# An Antibody Fv Against an SRPBCC Family Protein

The target is an SRPBCC family protein from Amycolatopsis.

Target sequence: MTVDVRTEIVIGLPRDQVAGYTIDPTHAPGWYANIESVEWETPAPLAVGSRVAFVARFLGRRLAYTYEIADLVPGERLVMRTAQGPFPMETTYTFADHGPTATRVTLRNRGEPKGFAAVSGPLLAAAMRRANTKDLATLKALLERNRPA

Starting antibody, heavy chain (H:) and light chain (L:), each numbered sequentially: VH: DVQLQESGPSLVKPSQTLSLTCSVTGDSVSSKRWSWIRKFPGNRLEYMGYVEPSGSTLYNPSLKSRISITRDTSKNQYYLDLNSVTTEDTATYYCANGLLDYWGQGTLVTVSA VL: DIVLTQSPATLSVTPGNSVSLSCRASQSIYNDLHWYQQKSHESPRLLIKFAAKSVSGIPSRFSGSGSGTDFTLSINSVETEDFGMYFCQQSYNDLYTFGGGTKLEIK

The two are predicted to dock like this:
Amino acid sequence: MTVDVRTEIVIGLPRDQVAGYTIDPTHAPGWYANIESVEWETPAPLAVGSRVAFVARFLGRRLAYTYEIADLVPGERLVMRTAQGPFPMETTYTFADHGPTATRVTLRNRGEPKGFAAVSGPLLAAAMRRANTKDLATLKALLERNRPA
Amino acid sequence: DVQLQESGPSLVKPSQTLSLTCSVTGDSVSSKRWSWIRKFPGNRLEYMGYVEPSGSTLYNPSLKSRISITRDTSKNQYYLDLNSVTTEDTATYYCANGLLDYWGQGTLVTVSA
Amino acid sequence: DIVLTQSPATLSVTPGNSVSLSCRASQSIYNDLHWYQQKSHESPRLLIKFAAKSVSGIPSRFSGSGSGTDFTLSINSVETEDFGMYFCQQSYNDLYTFGGGTKLEIK
Repeated sequence: MTVDVRTEIVIGLPRDQVAGYTIDPTHAPGWYANIESVEWETPAPLAVGSRVAFVARFLGRRLAYTYEIADLVPGERLVMRTAQGPFPMETTYTFADHGPTATRVTLRNRGEPKGFAAVSGPLLAAAMRRANTKDLATLKALLERNRPA
Repeated sequence: DVQLQESGPSLVKPSQTLSLTCSVTGDSVSSKRWSWIRKFPGNRLEYMGYVEPSGSTLYNPSLKSRISITRDTSKNQYYLDLNSVTTEDTATYYCANGLLDYWGQGTLVTVSA
Repeated sequence: DIVLTQSPATLSVTPGNSVSLSCRASQSIYNDLHWYQQKSHESPRLLIKFAAKSVSGIPSRFSGSGSGTDFTLSINSVETEDFGMYFCQQSYNDLYTFGGGTKLEIK
């Protein structure tokens, strides 16, 4: 089955600040509830072809996967796709100006999940949308509470 | 599960090189970042540095001229060398992964004449 | 270097009571702050990561809060096994630093 979930939020900081924080995958465990750890498999800095190991839990299942950076436009877009994992997945971040002092962040998660046989595709998508909405709210709160002086 | 084990001398004379080995099981020395940390008498922790998959290192500036972190990927081990030690280098030395969520048991190294 | 200042240096508590330990950073480190426990003759044990995120296998009486420069580790209903040293550690940059520690001891 195919899942394709889009969520978004407006964060009250300029785009380069929001994107600079959000694009660094090693920050992910700090704002995603479900990501337990992130480790570089390739050297910094982040570039197309970089690989990053993720461990997450979703609906009680542990997921260990390696994402490869498929596209990177600094300040604007990051696309990550599975290089290794239990099933194909892709995560896209998009950053757009929302006036001069705020940023619209769009998070798209799509994939062909396997091993959730007791959960229908629409239920899995709804759970993912709920989780991503909460995670984006955490990111917003974190960044807005820590504005640069 | 990742396990780390420090080994090496417990006593080193001043001006000599302190050399320690970390043996890693359950993960790859060549594919991850690996760290050394020490704890002084009085409970102060100091991050000493790391080696990463590219072979590049980061060293604490307070140690940069004296420290070397290297690895032997065929043995799945990495090493700490600290040159020209003084009694102020007496500490418990720990190896750990890059995220500092897996630590070795620690080894006390005393620098004394 | 990012300096982490922990207070108090020593905290005496009767088991069953709750305590809070403070860590203050010399600059904003967002939530890149982690808490460790170290008992006598043991290695440091990760308790809380990213200021407030729980770690598998750690009792729920341990919790963290804060962001930016001010962080708190809370222990609800301290048990005798909780006595020992507590350290905060920042990962905001690759040169990690630790706080000076708080000793939690029986009153």

Every structure and every effect on binding described here is a computational call, based on how a structure prediction model scored the interface; none of it was measured.

## H:K32E

Does H:K32E make this binder stickier to the target? No, it is predicted to be much less sticky. Position 32 lies in CDR-H1, the heavy chain's first binding loop, where H:Lys32 packs against the target's Glu39. With H:Glu32 in its place, the model no longer settles on a trustworthy arrangement of the two proteins. The likely reason is charge: a positive side chain beside an acid has become a second acid. The parent remains the starting design.

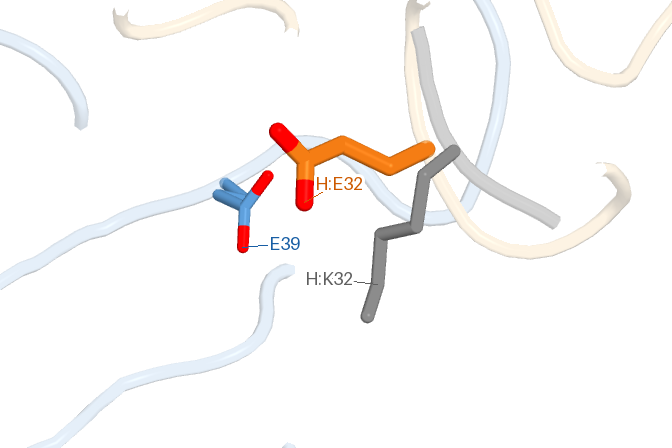
Close-up of H:K32E near target Glu39, with the old side chain in gray, the new one in orange and the target's residue in blue; the variant is laid onto the earlier design's pose. Dashes in these pictures mark polar contacts in a single prediction; the discussion ignores those that don't recur across predictions.

## L:S91D with L:Y92D

If we introduced L:S91D and L:Y92D together, should we expect the binder to improve? No, the model expects a steep decline. Both residues sit in CDR-L3, and in the parent neither L:Ser91 nor L:Tyr92 holds a lasting contact with the target. The variant loses its confident placement all the same. The contacts cannot tell us why, and the pair does not show which substitution matters more. The parent is unchanged.

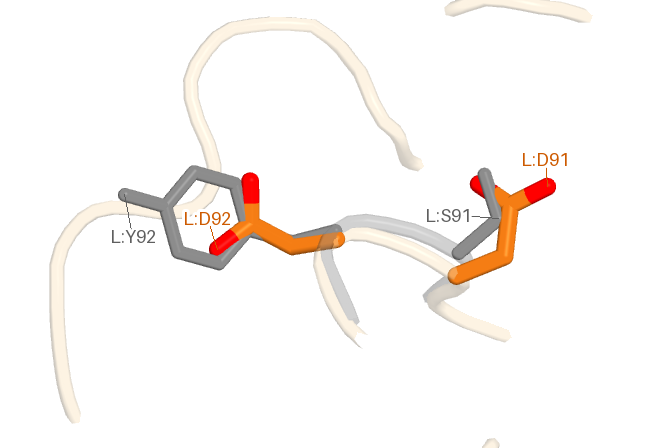
Close-up of L:S91D and L:Y92D, laid onto the earlier design's pose, with no target residue close enough to be drawn.

## H:S54H with L:K49R

Would the variant with H:S54H and L:K49R bind the target less well than the parent? No, it is predicted to bind better. H:Ser54, in CDR-H2, packs on the target's Pro43, and H:His54 does the same. L:Lys49, a framework residue, uses its side chain to hydrogen-bond to the backbone of target Glu36; L:Arg49 only grazes that residue here. Nothing in these contacts accounts for the gain, and the two substitutions are not separated. Both carry forward into the new parent.

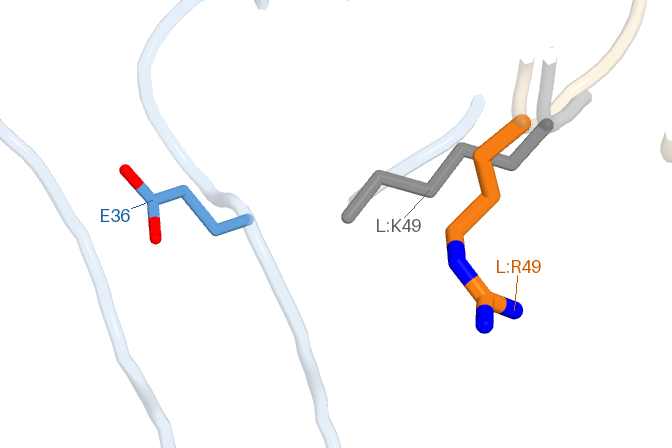
Close-up of L:K49R near target Glu36.

## H:H54W with L:N31Y

If the binder carried H:H54W and L:N31Y, would its binding to the target get stronger? No, the prediction is that it would weaken greatly. What makes this instructive is that contact increases. H:Trp54 spreads over target Trp40, Glu41, Thr42 and Pro43, where H:His54 touched only Pro43. In CDR-L1, L:Asn31 packed on Leu142 and its side chain hydrogen-bonded to the backbone of Gly30; L:Tyr31 packs on both residues and hydrogen-bonds to Arg145. L:Lys53 also gains a hydrogen bond to the backbone of Ala33.

So what is lost? Besides the bond from L:Asn31, H:Lys32 gives up its salt bridge with target Glu39. That lost charge pairing may be part of the cost, though two bulky substitutions arrived together. The parent keeps H:His54 and L:Asn31.

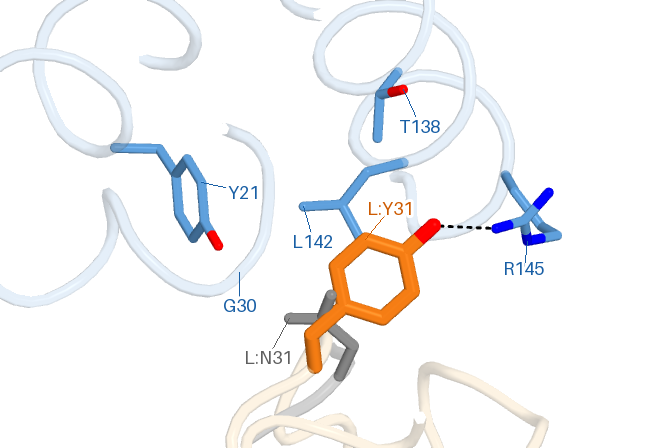
Close-up of L:N31Y near target Tyr21, Gly30, Thr138, Leu142 and Arg145.

## H:L99N

How would binding to the target shift if the binder took on H:L99N? It would probably strengthen. Position 99 is in CDR-H3, where H:Leu99 packs on target Glu39. H:Asn99 instead uses its side chain to hydrogen-bond to the backbone of Val38, while H:Lys32 now packs on both Glu39 and Glu41. A plausible reading is that a polar side chain suits this spot better than leucine, a greasy residue set against a charged one. H:Asn99 joins the parent.

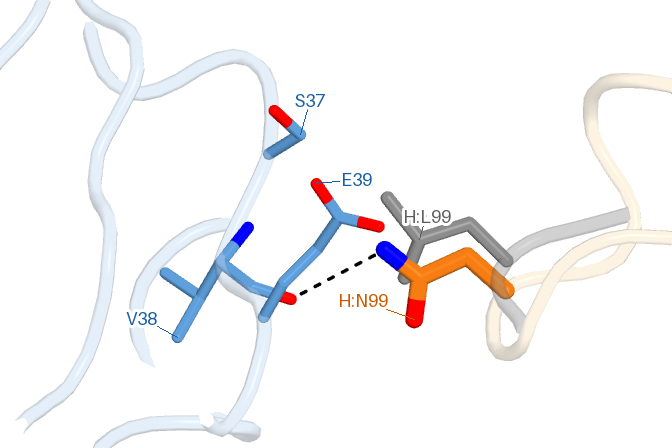
Close-up of H:L99N near target Ser37, Val38 and Glu39.

## L:D32E with L:R49G

Claim: the variant with L:D32E and L:R49G and the parent bind the target about equally. True or false? False; the variant is predicted to bind far worse. In CDR-L1, L:Asp32 makes only glancing contact with target Tyr21 and His27. In the framework, L:Arg49 now does hydrogen-bond to the backbone of Glu36. The variant has no reliable placement. Glycine has no side chain with which to keep that bond, which may contribute, but the role of L:Glu32 is not isolated. Neither substitution is kept.

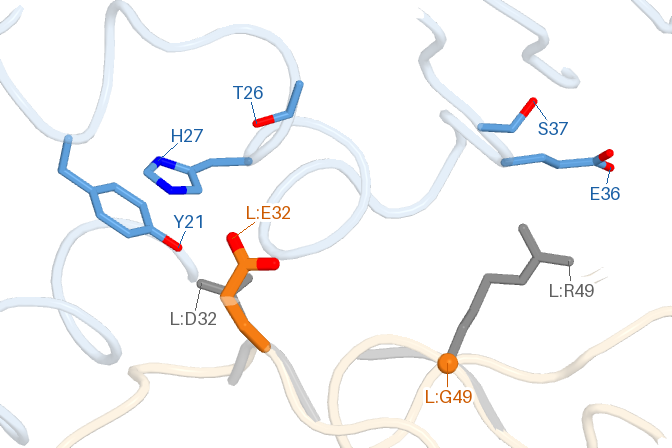
Close-up of L:D32E and L:R49G near target Tyr21, Thr26, His27, Glu36 and Ser37, laid onto the earlier design's pose.

## H:H54G with L:R49K

Does combining H:H54G with L:R49K make this binder stickier to the target? Yes, stickier, by the model's reckoning. H:Gly54 has no lasting contact, so the packing on target Pro43 from this position disappears. L:Lys49, the residue the starting design had, keeps the side-chain hydrogen bond to the backbone of Glu36. Meanwhile, the salt bridge from H:Lys32 moves from Glu39 to Glu41. These changes do not clearly explain the improvement, nor do they say which substitution drives it. The parent now carries H:Gly54, L:Lys49 and H:Asn99.

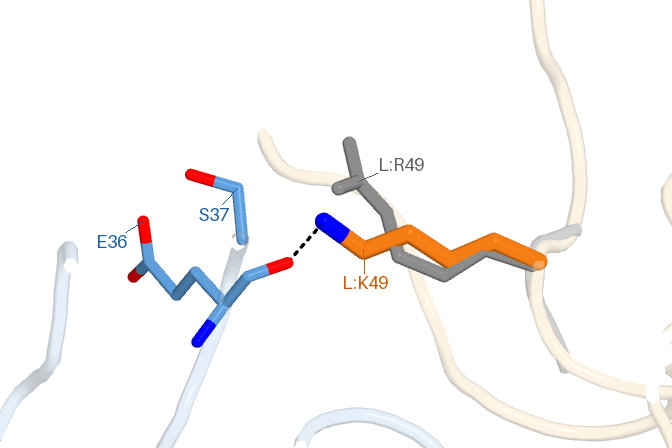
Close-up of L:R49K near target Glu36 and Ser37.

## H:K32N

If we introduced H:K32N, should we expect the binder to improve? No, expect a severe decline, according to the model. In the parent, H:Lys32 packs on target Glu39 and Glu41 and forms a salt bridge with Glu41. H:Asn32 merely brushes Arg129, and the whole binder shifts on the target. Contacts from H:Glu52 to Pro43 and from H:Pro53 to Glu41 and Thr42 go too. Asparagine carries no charge, so it probably cannot replace lysine beside two acids. The parent stands.

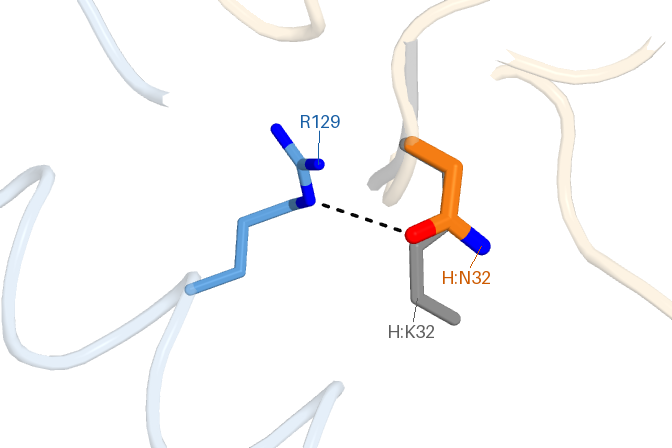
Close-up of H:K32N near target Arg129, with the old binder laid onto the new pose.

## H:E52I

Would the H:E52I variant bind the target less well than the parent? Yes, less well, by prediction. In CDR-H2, H:Glu52 packs on target Pro43; H:Ile52 packs on Pro43 and Thr42 as well. Locally, that looks like a gain. Yet H:Lys32 stops packing on Glu39 and Glu41, which may outweigh it. An uneasy closeness between two acids, H:Asp27 and target Glu39, also goes, without rescuing the variant. H:Glu52 stays in the parent.

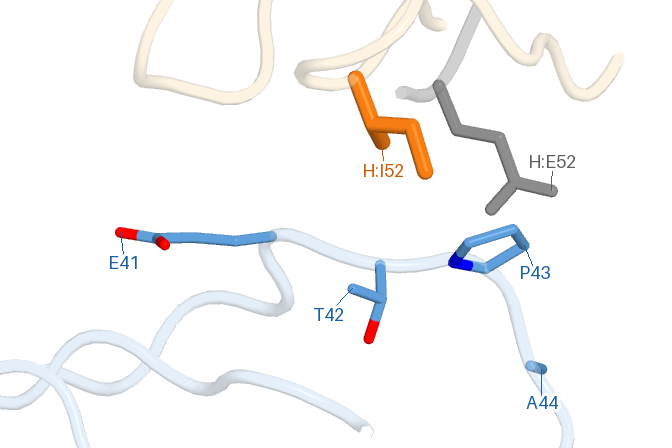
Close-up of H:E52I near target Glu41, Thr42, Pro43 and Ala44.

## H:E52N with L:Y30L

If the binder carried H:E52N and L:Y30L, would its binding to the target get stronger? No, it is expected to weaken sharply. H:Asn52 just skims target Pro43 and Ala44. In CDR-L1, L:Tyr30 packs on Tyr21, Leu142, Leu143 and Asn146, whereas L:Leu30 reaches only Tyr21 and Asn146. Elsewhere, H:Lys32 loses its packing and salt bridge with Glu41, H:Pro53 leaves Thr42, and H:Asp101 comes close to Glu39, acid facing acid. Leucine's smaller, non-aromatic side chain may cover less of the light-chain site, but the pair leaves the blame shared. The parent is unchanged.

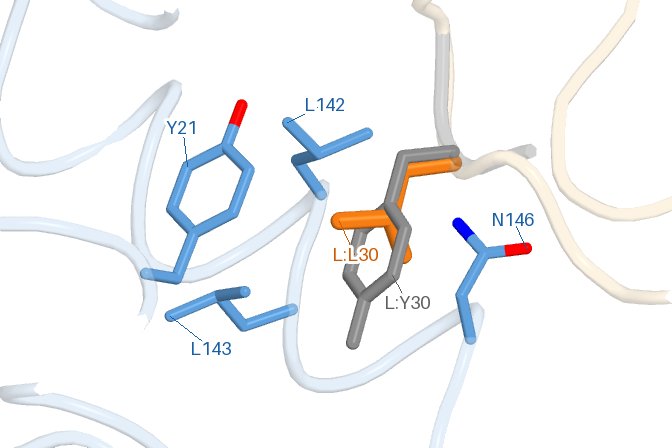
Close-up of L:Y30L near target Tyr21, Leu142, Leu143 and Asn146.

## H:N99W with L:Y30R

How would binding to the target shift if the binder took on H:N99W and L:Y30R? It would likely weaken, and by a large margin. The parent's H:Asn99 bond to the backbone of target Val38 and the broad packing of L:Tyr30 both belong to a pose that the model can no longer place with confidence. Arginine swaps an aromatic ring for a charge beside two leucines, a plausible problem, but H:Trp99 is not tested apart from it. Both substitutions are dropped.

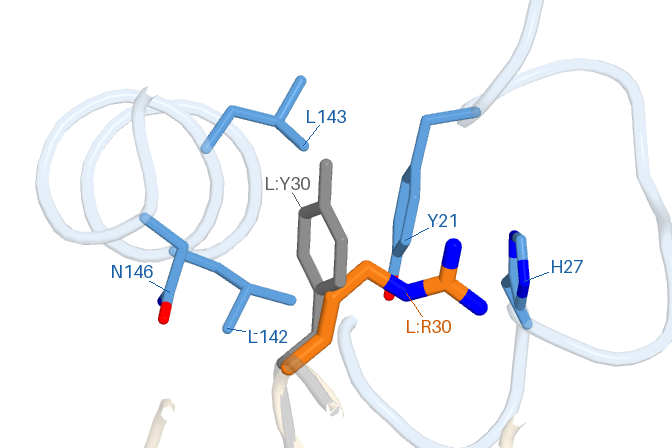
Close-up of L:Y30R near target Tyr21, His27, Leu142, Leu143 and Asn146, laid onto the earlier design's pose.

## H:N99F

Claim: the H:N99F variant and the parent bind the target about equally. True or false? True, about equally, as far as the model can tell. H:Phe99 gives up the hydrogen bond to the backbone of Val38 but packs on target Thr26, Val38, Glu39 and Trp40, and H:Asn97 gains a hydrogen bond to Glu39. The broad contact of a large aromatic ring may compensate for the lost bond. With no predicted advantage, H:Asn99 remains in the parent.

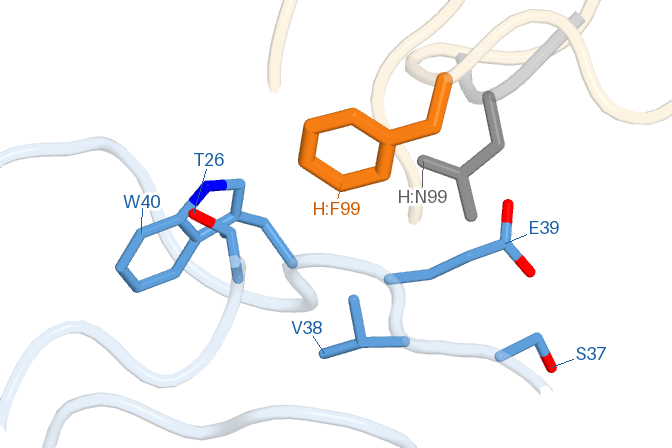
Close-up of H:N99F near target Thr26, Ser37, Val38, Glu39 and Trp40.

## H:K32R

Does H:K32R make this binder stickier to the target? No, about equally sticky, the model suggests. H:Lys32 packs on target Glu39 and Glu41 and pairs its charge with Glu41. H:Arg32 keeps the packing and forms salt bridges with both acids. The preserved positive charge probably explains why so little changes, and the additional salt bridge brings no visible benefit. The parent keeps H:Lys32.

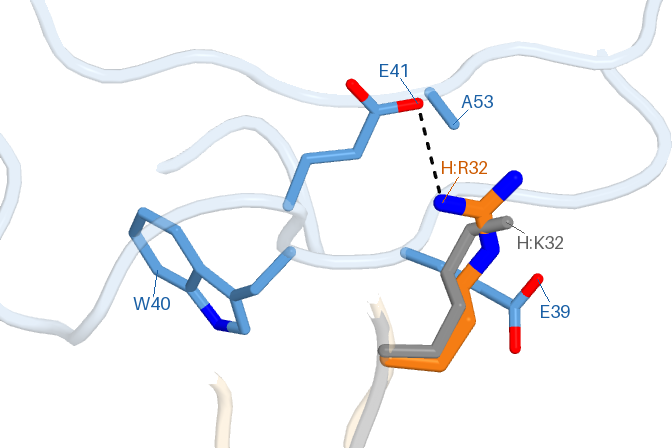
Close-up of H:K32R near target Glu39, Trp40, Glu41 and Ala53.

## L:Y30Q

If we introduced L:Y30Q, should we expect the binder to improve? No, a large decline is predicted. This time position 30 changes alone. L:Tyr30 packs on target Tyr21, Leu142, Leu143 and Asn146; with L:Gln30, the model finds no dependable pose. Glutamine is polar and has no aromatic ring, so it is probably a poor substitute against this largely greasy surface. L:Tyr30 stays.

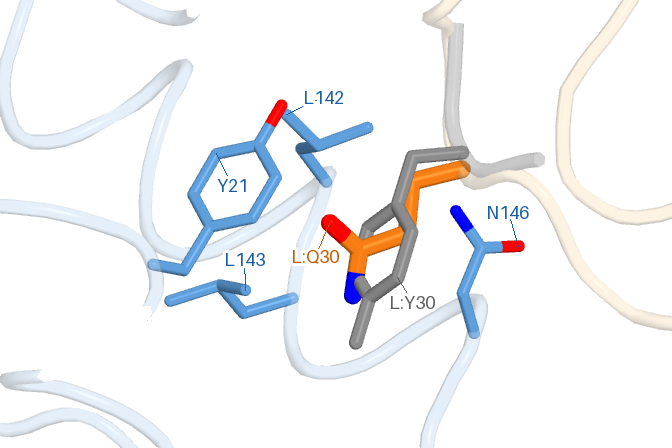
Close-up of L:Y30Q near target Tyr21, Leu142, Leu143 and Asn146.

## H:E52F with H:N99L

Would the variant with H:E52F and H:N99L bind the target less well than the parent? Yes, less well, on the model's account. H:Phe52 packs widely, on target Trp40, Glu41, Thr42 and Pro43, while H:Leu99 returns to packing on Glu39 and loses the bond to Val38. There are gains elsewhere: H:Ser56 packs on Pro43, L:Asn31 on Gly30, and L:Ser67 hydrogen-bonds to Arg145. But H:Lys32 loses both its packing and its salt bridge with Glu41, a likely cost that the new contacts do not seem to repay. Neither substitution is adopted.

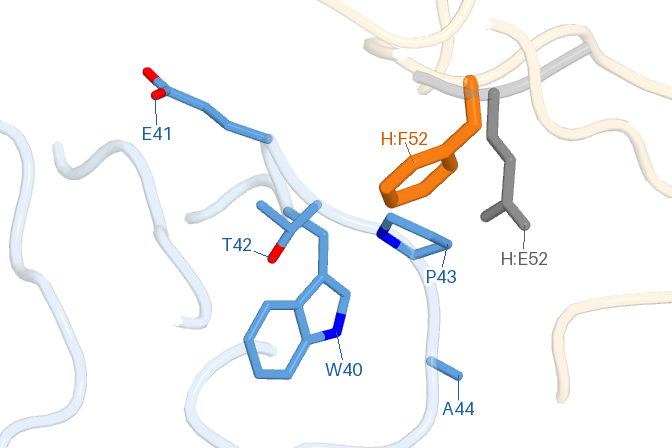
Close-up of H:E52F near target Trp40, Glu41, Thr42, Pro43 and Ala44.

## The final design

The best design overall is the parent that has stood since H:H54G and L:R49K. It differs from the starting antibody by just H:S54G and H:L99N, and is predicted to bind far better.

Final antibody: VH: DVQLQESGPSLVKPSQTLSLTCSVTGDSVSSKRWSWIRKFPGNRLEYMGYVEPGGSTLYNPSLKSRISITRDTSKNQYYLDLNSVTTEDTATYYCANGNLDYWGQGTLVTVSA VL: DIVLTQSPATLSVTPGNSVSLSCRASQSIYNDLHWYQQKSHESPRLLIKFAAKSVSGIPSRFSGSGSGTDFTLSINSVETEDFGMYFCQQSYNDLYTFGGGTKLEIK

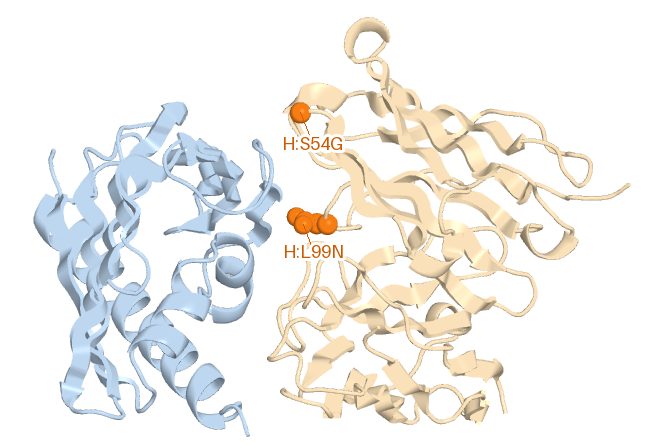
The whole final complex, with the target in pale blue, the binder in pale orange and the side chains that differ from the start as orange spheres.

## What this target wants from a binder

The predictions favor a positive charge at H:32, facing target Glu39 and Glu41. Lysine and arginine score about alike, while glutamate and asparagine each fail badly on their own.

At L:30 they favor tyrosine, whose ring packs among Tyr21, Leu142, Leu143 and Asn146. Glutamine alone is far worse; leucine and arginine also fare badly, though only in pairs.

At H:99, asparagine beats leucine, and phenylalanine matches it by packing instead of hydrogen bonding. Tryptophan remains unresolved, having been tried only alongside L:Y30R.

At H:52, keep glutamate: isoleucine alone is worse, and asparagine and phenylalanine appear only in losing pairs. At H:54, glycine sits in the best design, but every change there came with another, so a preference for a small residue is only a suggestion. At L:49, a long side chain that can reach the backbone of Glu36 looks sensible; lysine and arginine both appear in improved designs, while glycine was tried only in a failing pair.

What should be avoided? Above all, an acid or a neutral residue at H:32. Paired acids at L:91 and L:92 also look unwise, for reasons the contacts do not reveal. And be wary of counting contacts: bulky residues at H:52 and H:54 touched more of the target in variants predicted to bind worse, often as H:Lys32 lost its hold on the acids.